# A minibinder against a Hymenobacter STAS/SEC14 domain protein

Target, a STAS/SEC14 domain-containing protein from Hymenobacter: MTTATPRLYFKNALGCLYGHPDGYALIRFNAGTPKPAELQALFTQVRRLLELNRWHRFLTDQRLLAPCTPAEVAWIVTHWRDTAAEHPDGLYGAVVMSHNVFTRLVMGQIVQEANVGSMHFRRFETEAEATAWIEHVG

Starting binder, 92 residues: SEIERARRRLALAAERLFDLYERMVDKAEFAPGEVTLEDLRSHERWSRRVAALVEEAKRVDPANRPFYERVGRQNRISLARVRRLYREAMAQ

Here is the predicted structure of the unmutated complex.
């Protein structure tokens, strides 16, 4: 057990990516309308952080996230399928759902499409529930 | 607005359907003897509801038409899987 604070690994206008001392990536999305390049950069850094540490778990806090465009949806689904292929024993993603109803629809669609093979997404209303789950699956 | 109402109706129905889908998948894997005909029929009803709301959303919010088409395609795929899981559970 550790009391250490998550360590910032990368940030841009879309959000912050931390390495959590319990061995998972933590992503906190900002409010606002992101640019496609910022979305791709942040998600690419999540993939790299997991690879560098040989981690298989991440928690994404989407409470403030604005809806993604259709092109971004397609990119994100492909990204997670490609990332999961690098984790044949399982890749676990907890989602703290957005307050924005349309964002929840968009992310639900992404989860359904990406939740194949070794990819294991779960959606949660609260961060506490998401954290409890992510700490047990690893 | 009309767009916001269409988005909200679809989002709420899709969330209900996602929940039913996840429950069916879990039952089929871990408790197939608990799968019921009502599980299938509930999914079919909400799948039809979502399909109708997809068509409405495409009409009133054409800027997001590719996304709505994606929702419709996945809805059909998910229904086919639920029907298969039901048949497999009844065969056990």
């Amino acid at each position: 057990m550790t009391t250490a604070t998550p360590r910032l690994y990368f940030k841009n206008a879309l959000g912050c990516l931390y390495g959590h001392p319990d061995g998972y990536a933590l992503i906190r999305f900002n409010a606002g309308t992101p640019k496609p390049a910022e979305l791709q950069a942040l998600f690419t850094q999540v993939r790299r952080l997991l690879e560098l540490n040989r981690w298989h778990r991440f928690l994404t806090d989407q409470r403030l996230l604005a809806p993604c465009t259709p092109a971004e949806v397609a990119w994100i689904v492909t990204h997670w399928r490609d990332t999961a292929a690098e984790h044949p024993d399982g890749l676990y993603g907890a989602v703290v759902m957005s307050h924005n109803v349309f964002t929840r629809l968009v992310m639900g669609q992404i989860v359904q499409e990406a939740n194949v093979g070794s990819m294991h997404f779960r959606r949660f209303e609260t961060e506490a529930e998401a954290t409890a789950w992510i700490e047990h699956v690893g | 607005s009309e767009i916001e109402r269409a988005r909200r109706r679809l989002a709420l129905a899709a969330e209900r359907l996602f929940d039913l889908y996840e429950r069916m998948v879990d039952k089929a894997e871990f408790a197939p003897g608990e799968v019921t005909l009502e599980d299938l029929r509930s999914h079919e009803r909400w799948s039809r509801r979502v399909a109708a709301l997809v068509e409405e959303a495409k009409r009133v919010d054409p800027a997001n038409r590719p996304f709505y088409e994606r929702v419709g395609r996945q809805n059909r795929i998910s229904l086919a899987r639920v029907r298969r899981l039901y048949r497999e559970a009844m065969a056990q």

The site centres on a helical stretch of the target from V101 to E113. Its V101, F102, L105 and V106 offer a hydrophobic surface, while Q109, Q112 and E113 make the other end polar. The binder's helix 1 lies along one side and reaches the target's R104 and R123. Helix 3 lies along the other and reaches the target's P70 and A74.

None of these binders has been made or tested; every structure and every effect on binding is a prediction. Each round compares a swap with the reference, the best design so far.

## Helix 1 and the far end of helix 3

Round 1 flags A11→Y for a predicted large loss of affinity. In the reference, the binder's A11 sits on helix 1 against the target's V101 and L105. With tyrosine there, the complex has no reliable predicted arrangement. A methyl group lets two helices approach closely, and a ring probably needs more room than this spot offers.

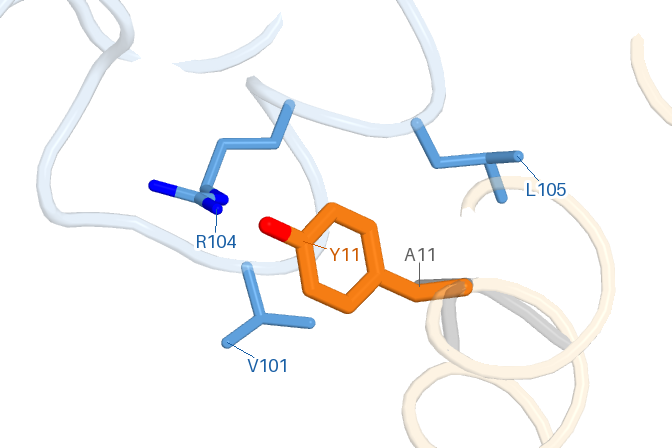
A11→Y overlaid on the reference pose, with the old side chain gray, the new one orange and the target's V101, R104 and L105 blue. In every panel, a dashed line is a polar contact in that particular model; a bond that most other predictions lack is treated as absent in the text.

In round 2, the binder with S78→L is predicted to be a much weaker hit than the reference. The binder's S78, on helix 3, only grazes the target's Q112, and the leucine variant finds no dependable placement. Leucine adds bulk and removes a hydroxyl beside a polar partner, and either change could matter.

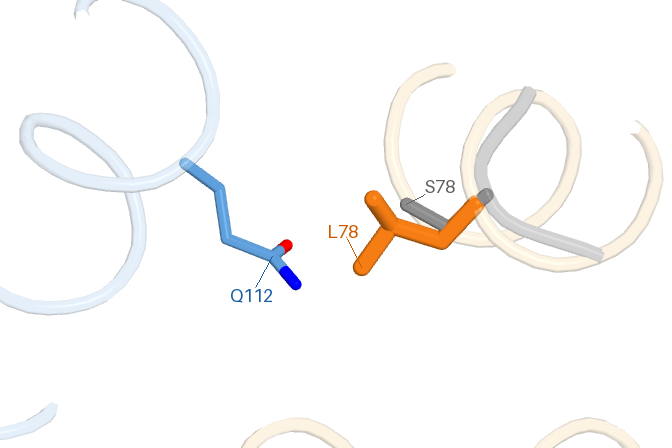
S78→L overlaid on the reference pose, beside the target's Q112.

In round 3, the computed effect of E22→W on binding is strongly negative. The binder's E22, on helix 1, forms a salt bridge with R123 on a target strand. Tryptophan cannot supply that negative charge, and how the variant would dock is uncertain.

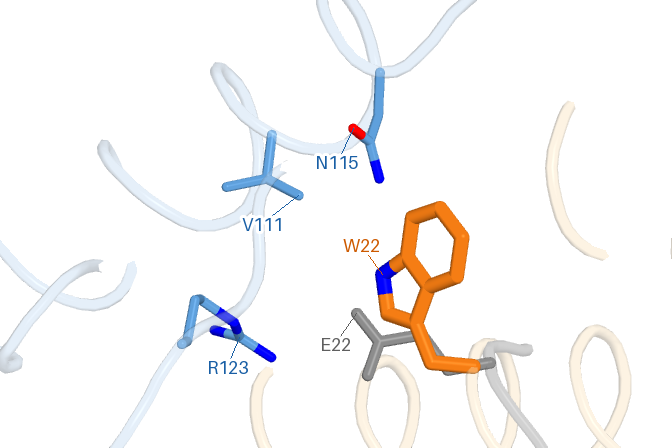
E22→W with the target's V111, N115 and R123.

Round 4's variant, A14→V, is modelled as a severely compromised binder. The binder's A14 lies about a turn along helix 1 from A11 and just brushes the target's L105. Valine yields no trustworthy complex. Its branch close to the backbone may crowd the interface, and it also suits a helix less well than alanine.

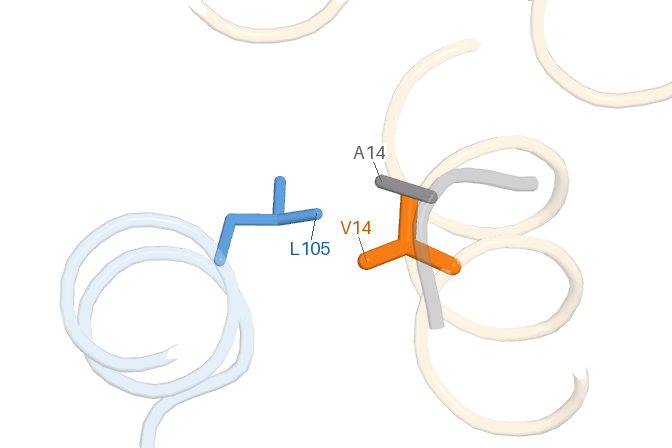
A14→V next to the target's L105.

## Helix 3 and the loop before it

For the R70→E variant of round 5, the interface is predicted to bind far worse. The binder's R70, on helix 3, rests against the target's A74 and E113 and forms a salt bridge with the latter. The variant has no well-defined binding mode. Reversing the charge would put two carboxylates close together, likely trading attraction for repulsion.

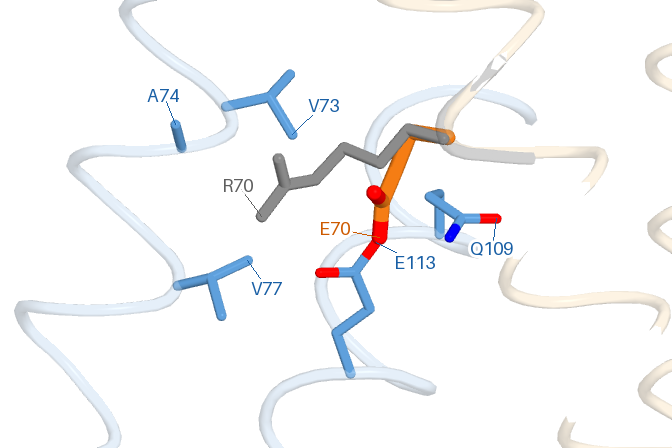
R70→E overlaid on the reference pose, with the target's V73, A74, V77, Q109 and E113.

In round 6, the S78→A variant's predicted affinity sinks far below the reference. The binder's serine makes only a glancing contact with the target's Q112, yet removing its hydroxyl leaves the docking unresolved. Bulk cannot explain both this result and leucine's. The hydroxyl may matter, although so light a contact does not account for the size of the drop.

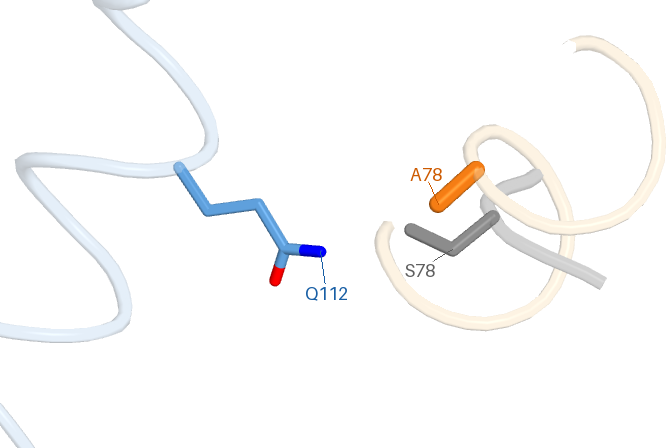
S78→A beside the target's Q112.

Round 7 raises a flag on R70→Q: a steep loss of computed affinity. The binder's new glutamine still lies against the target's E113 and hydrogen-bonds to it, but the salt bridge and the contact with the target's A74 are gone. Together with round 5, this suggests that the position needs arginine's positive charge, and perhaps its reach. A neutral hydrogen bond does not appear to be enough.

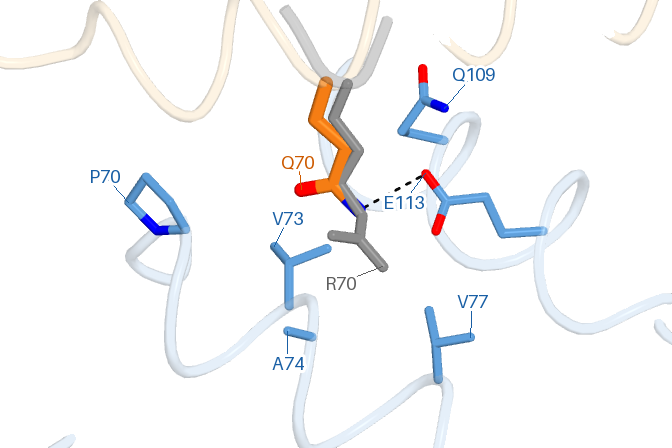
R70→Q with the target's P70, V73, A74, V77, Q109 and E113.

The binder with N64→K, in round 8, is computed to be a far weaker hit than the reference. The binder's N64 sits in the loop before helix 3, lightly touching the target's P70 and F102. The lysine variant settles into no credible pose. A charged side chain is plausibly a poor match for those two nonpolar rings.

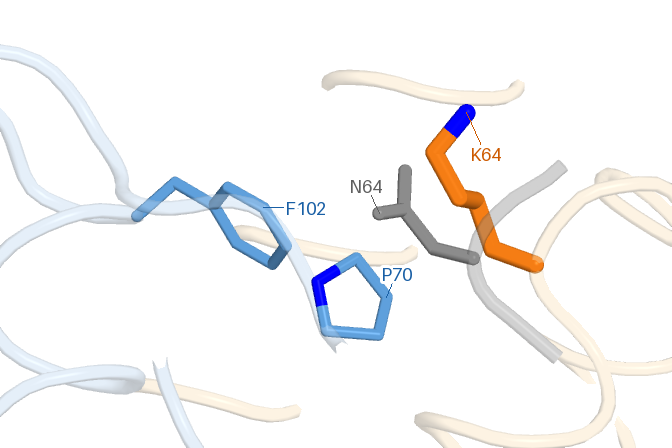
N64→K overlaid on the reference pose, near the target's P70 and F102.

In round 9, the predicted effect of Q74→E on binding is sharply negative. The binder's Q74, on helix 3, nestles against the target's Q109, Q112 and E113. Glutamate has nearly the same shape, yet it gives no reliable complex. The likely cause is a negative charge beside the target's E113, along with the loss of the amide's hydrogen-bond donor.

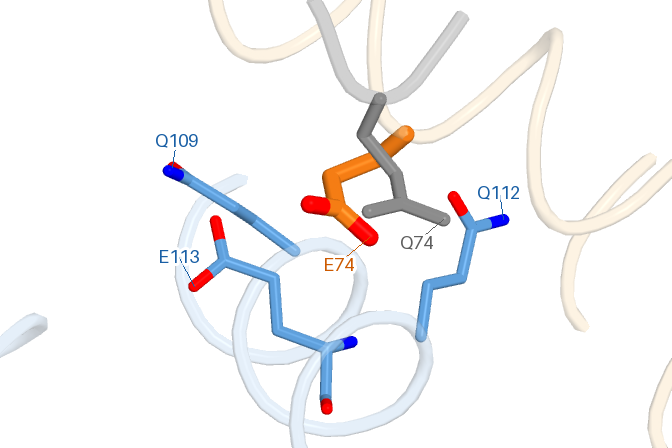
Q74→E facing the target's Q109, Q112 and E113.

## The far end of helix 1

Round 10's variant, Y21→E, behaves in the model as a badly compromised binder. The binder's Y21 only skims the target's Q112, and with glutamate the docking becomes uncertain. That faint contact explains little. The ring may support the binder's own fold, or an acid may be unwelcome near this end of the target helix.

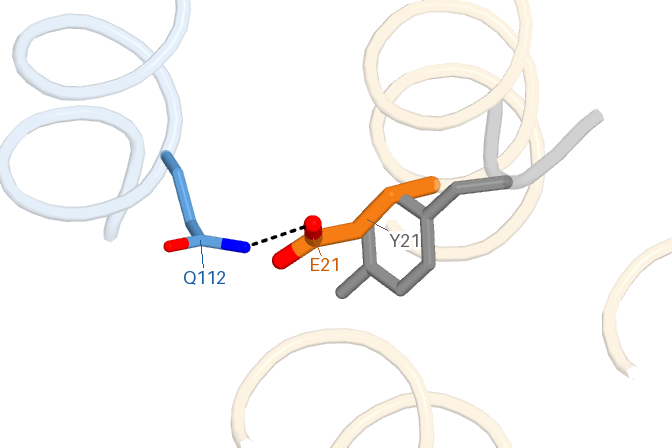
Y21→E near the target's Q112.

For E22→M in round 11, the modelled interface binds much worse. Methionine is flexible and closer in size to the binder's glutamate than tryptophan is, but it too gives no dependable placement. Both swaps remove the charge that pairs with the target's R123, which points to that salt bridge as the common factor.

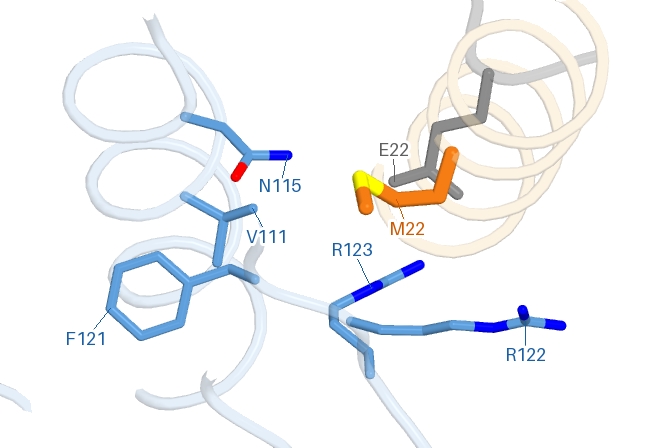
E22→M with the target's V111, N115, F121, R122 and R123.

## Around the target's Q112 and E113

In round 12, the I77→K variant's predicted affinity rises above the reference. The binder's I77, on helix 3, has no consistent contact with the target, whereas lysine forms a salt bridge with the target's E113. A second positive charge near this acid probably supplies the gain.

Other contacts adjust. The binder's R70 gives up its packing against the target's A74 and E113, keeps its salt bridge and now touches the target's P70. The binder's F67 leaves the target's Q109, and the binder's E15 comes near a like charge, the target's E125. I77→K is carried forward in the new reference.

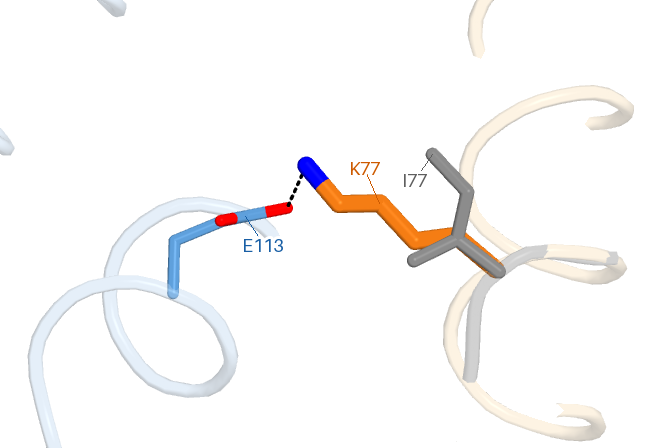
I77→K beside the target's E113, with the earlier binder overlaid on the new pose.

Round 13 flags S78→D for a large predicted affinity loss. In the current reference, the binder's S78 hydrogen-bonds to the target's Q112. Aspartate leaves no convincing bound arrangement. Leucine, alanine and aspartate all lack serine's hydroxyl, so a small, neutral hydrogen-bonding group appears to suit this position.

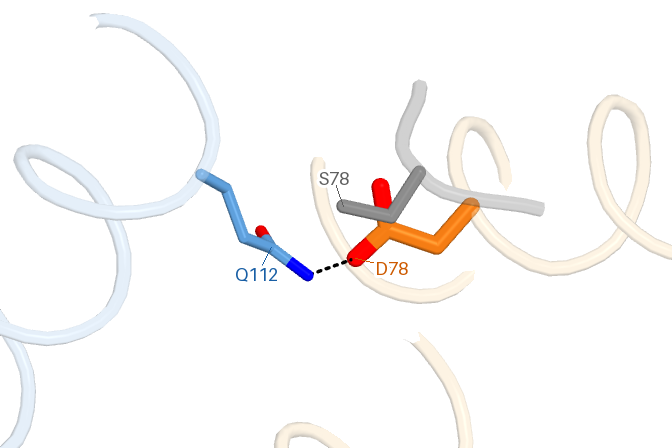
S78→D beside the target's Q112.

In round 14, the binder with A14→T is a weaker predicted hit than the reference. Like alanine, threonine grazes the target's L105, and it also brushes the target's Q112, but the binder shifts on the site. The binder's A11, F18 and F67 gain contacts with the target's L105, V111 and Q109, respectively. Meanwhile, its F18 leaves the target's G108, its Y21 leaves the target's Q112, and its E22 loses the salt bridge to the target's R123. Threonine branches as valine does, so both results suggest that this position has little room for a branched side chain.

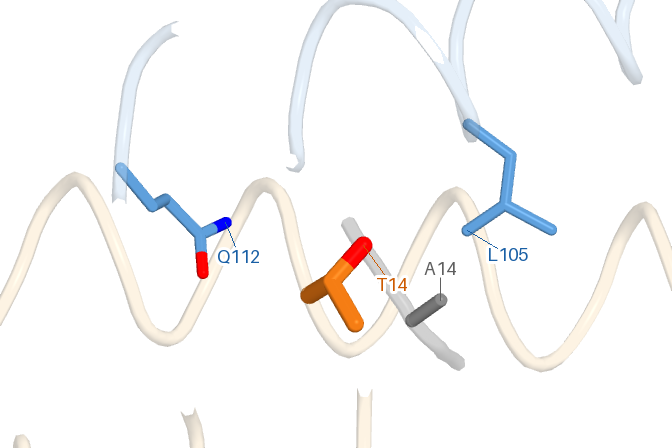
A14→T with the target's L105 and Q112.

In round 15, the modelled effect of R81→Q on binding is heavily negative. The binder's R81, farther along helix 3, makes marginal contact with the target's Q112, and glutamine makes no lasting contact at all. So small a change in contacts does not explain the result. Longer-range attraction to the target's E113 is one possibility.

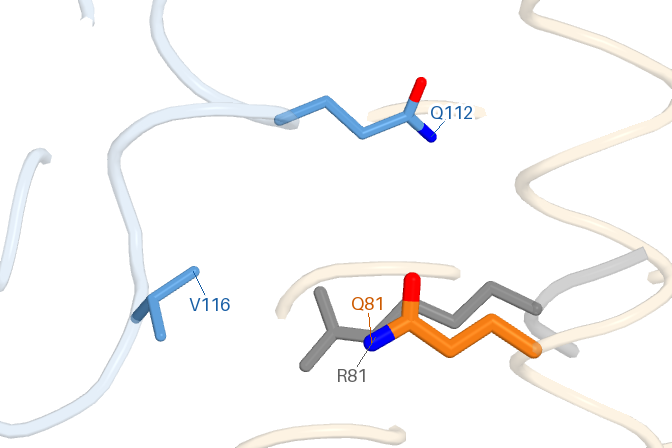
R81→Q with the target's Q112 and V116.

## The loop and the middle of helix 1

Round 16's variant, N64→Y, is predicted to behave as an improved binder. In this reference, the binder's N64 rests on the target's F102 alone. Tyrosine keeps that contact, spreads across the target's C68, T69 and P70, and hydrogen-bonds to the backbone of C68. A neutral ring with a polar tip seems to fit this mix of nonpolar surface and exposed backbone in a way that lysine does not.

The binder also shifts. Its A11 gains contact with the target's L105, its P66 and F67 meet the target's P70, and its E15 moves away from the target's E125. Its F18 loses the target's G108, and its D19 loses a salt bridge with the target's R123. N64→Y joins I77→K in the reference.

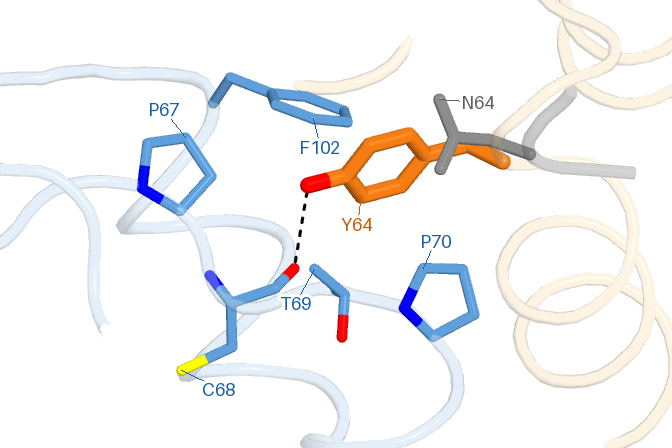
N64→Y with the target's P67, C68, T69, P70 and F102, the earlier binder overlaid on the new pose.

For E15→D in round 17, the interface is expected to bind about as well as before. The binder's E15, on helix 1, pairs with the target's R104, while the shorter aspartate pairs with the target's R123 instead. The binder's F67 also loses touch with the target's F102. Exchanging one salt bridge for another plausibly leaves the balance level. The reference keeps E15.

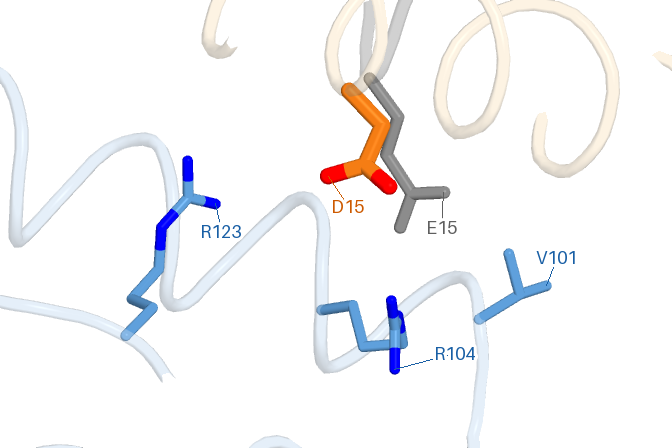
E15→D with the target's V101, R104 and R123.

In round 18, the F18→W variant's computed affinity climbs above the reference. Here the binder's F18, on helix 1, lies against only the target's Q112. Tryptophan covers the target's L105, G108, Q109, Q112 and R123. Glycine has no side chain, so the target's G108 probably leaves a hollow that the larger ring can fill. The binder's Q74 gains contact with the target's E113, while its F67 comes off the target's F102. F18→W is carried forward.

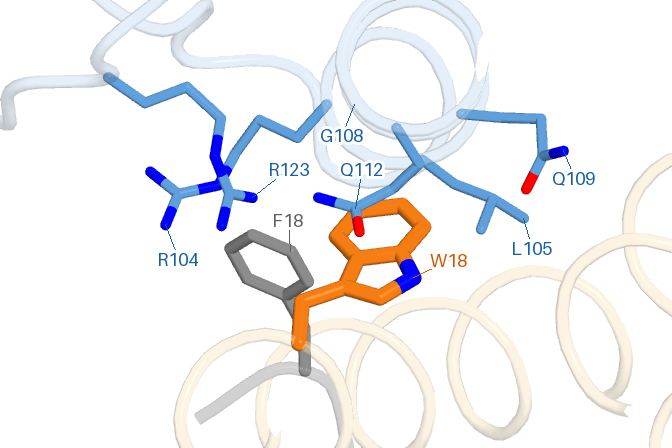
F18→W with the target's R104, L105, G108, Q109, Q112 and R123.

## What the target wants

The best design overall is F18→W/N64→Y/I77→K. It is predicted to bind far better than the starting binder, and its interface is modelled with confidence.

Final binder: SEIERARRRLALAAERLWDLYERMVDKAEFAPGEVTLEDLRSHERWSRRVAALVEEAKRVDPAYRPFYERVGRQNRKSLARVRRLYREAMAQ

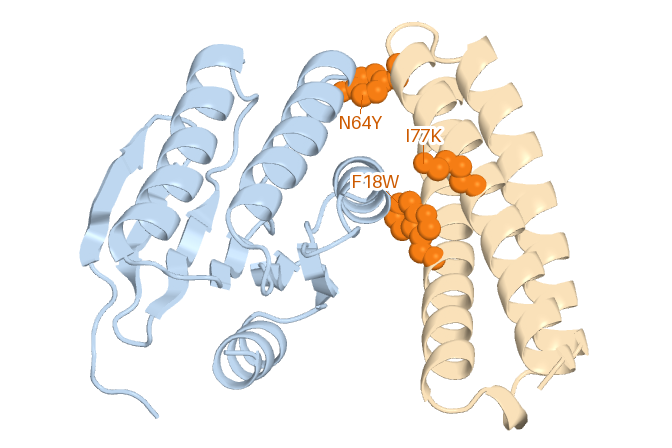
The whole final complex, with the target pale blue, the binder pale orange and the side chains that differ from the start as orange spheres.

The predictions favor aromatic side chains at two binder positions: W18 over the target's G108, and Y64 between the target's F102 and its loop at C68. The binder's R7, L10, F67 and Y68 cover the target's hydrophobic patch, P66 meets the target's P70, and V71 meets the target's Q109, though none of these six is varied here. Close to the target's L105, alanine is favored at binder positions 11 and 14.

Charge should complement each side of the site. Facing the target's R104 and R123, the predictions favor E22 and an acid at binder position 15, where either length serves. Toward the target's E113, they favor R70 and K77, although K77's salt bridge is not among the final model's contacts. Around the target's Q112, they favor keeping the binder's neutral Q74 and S78, as well as Y21 and R81, whose roles are less clear.

The changes predicted to weaken binding are bulk at binder position 11, branching at 14, lysine at 64, loss of the charge at 22, 70 or 81, loss of serine at 78, and acids at 21, 70, 74 or 78.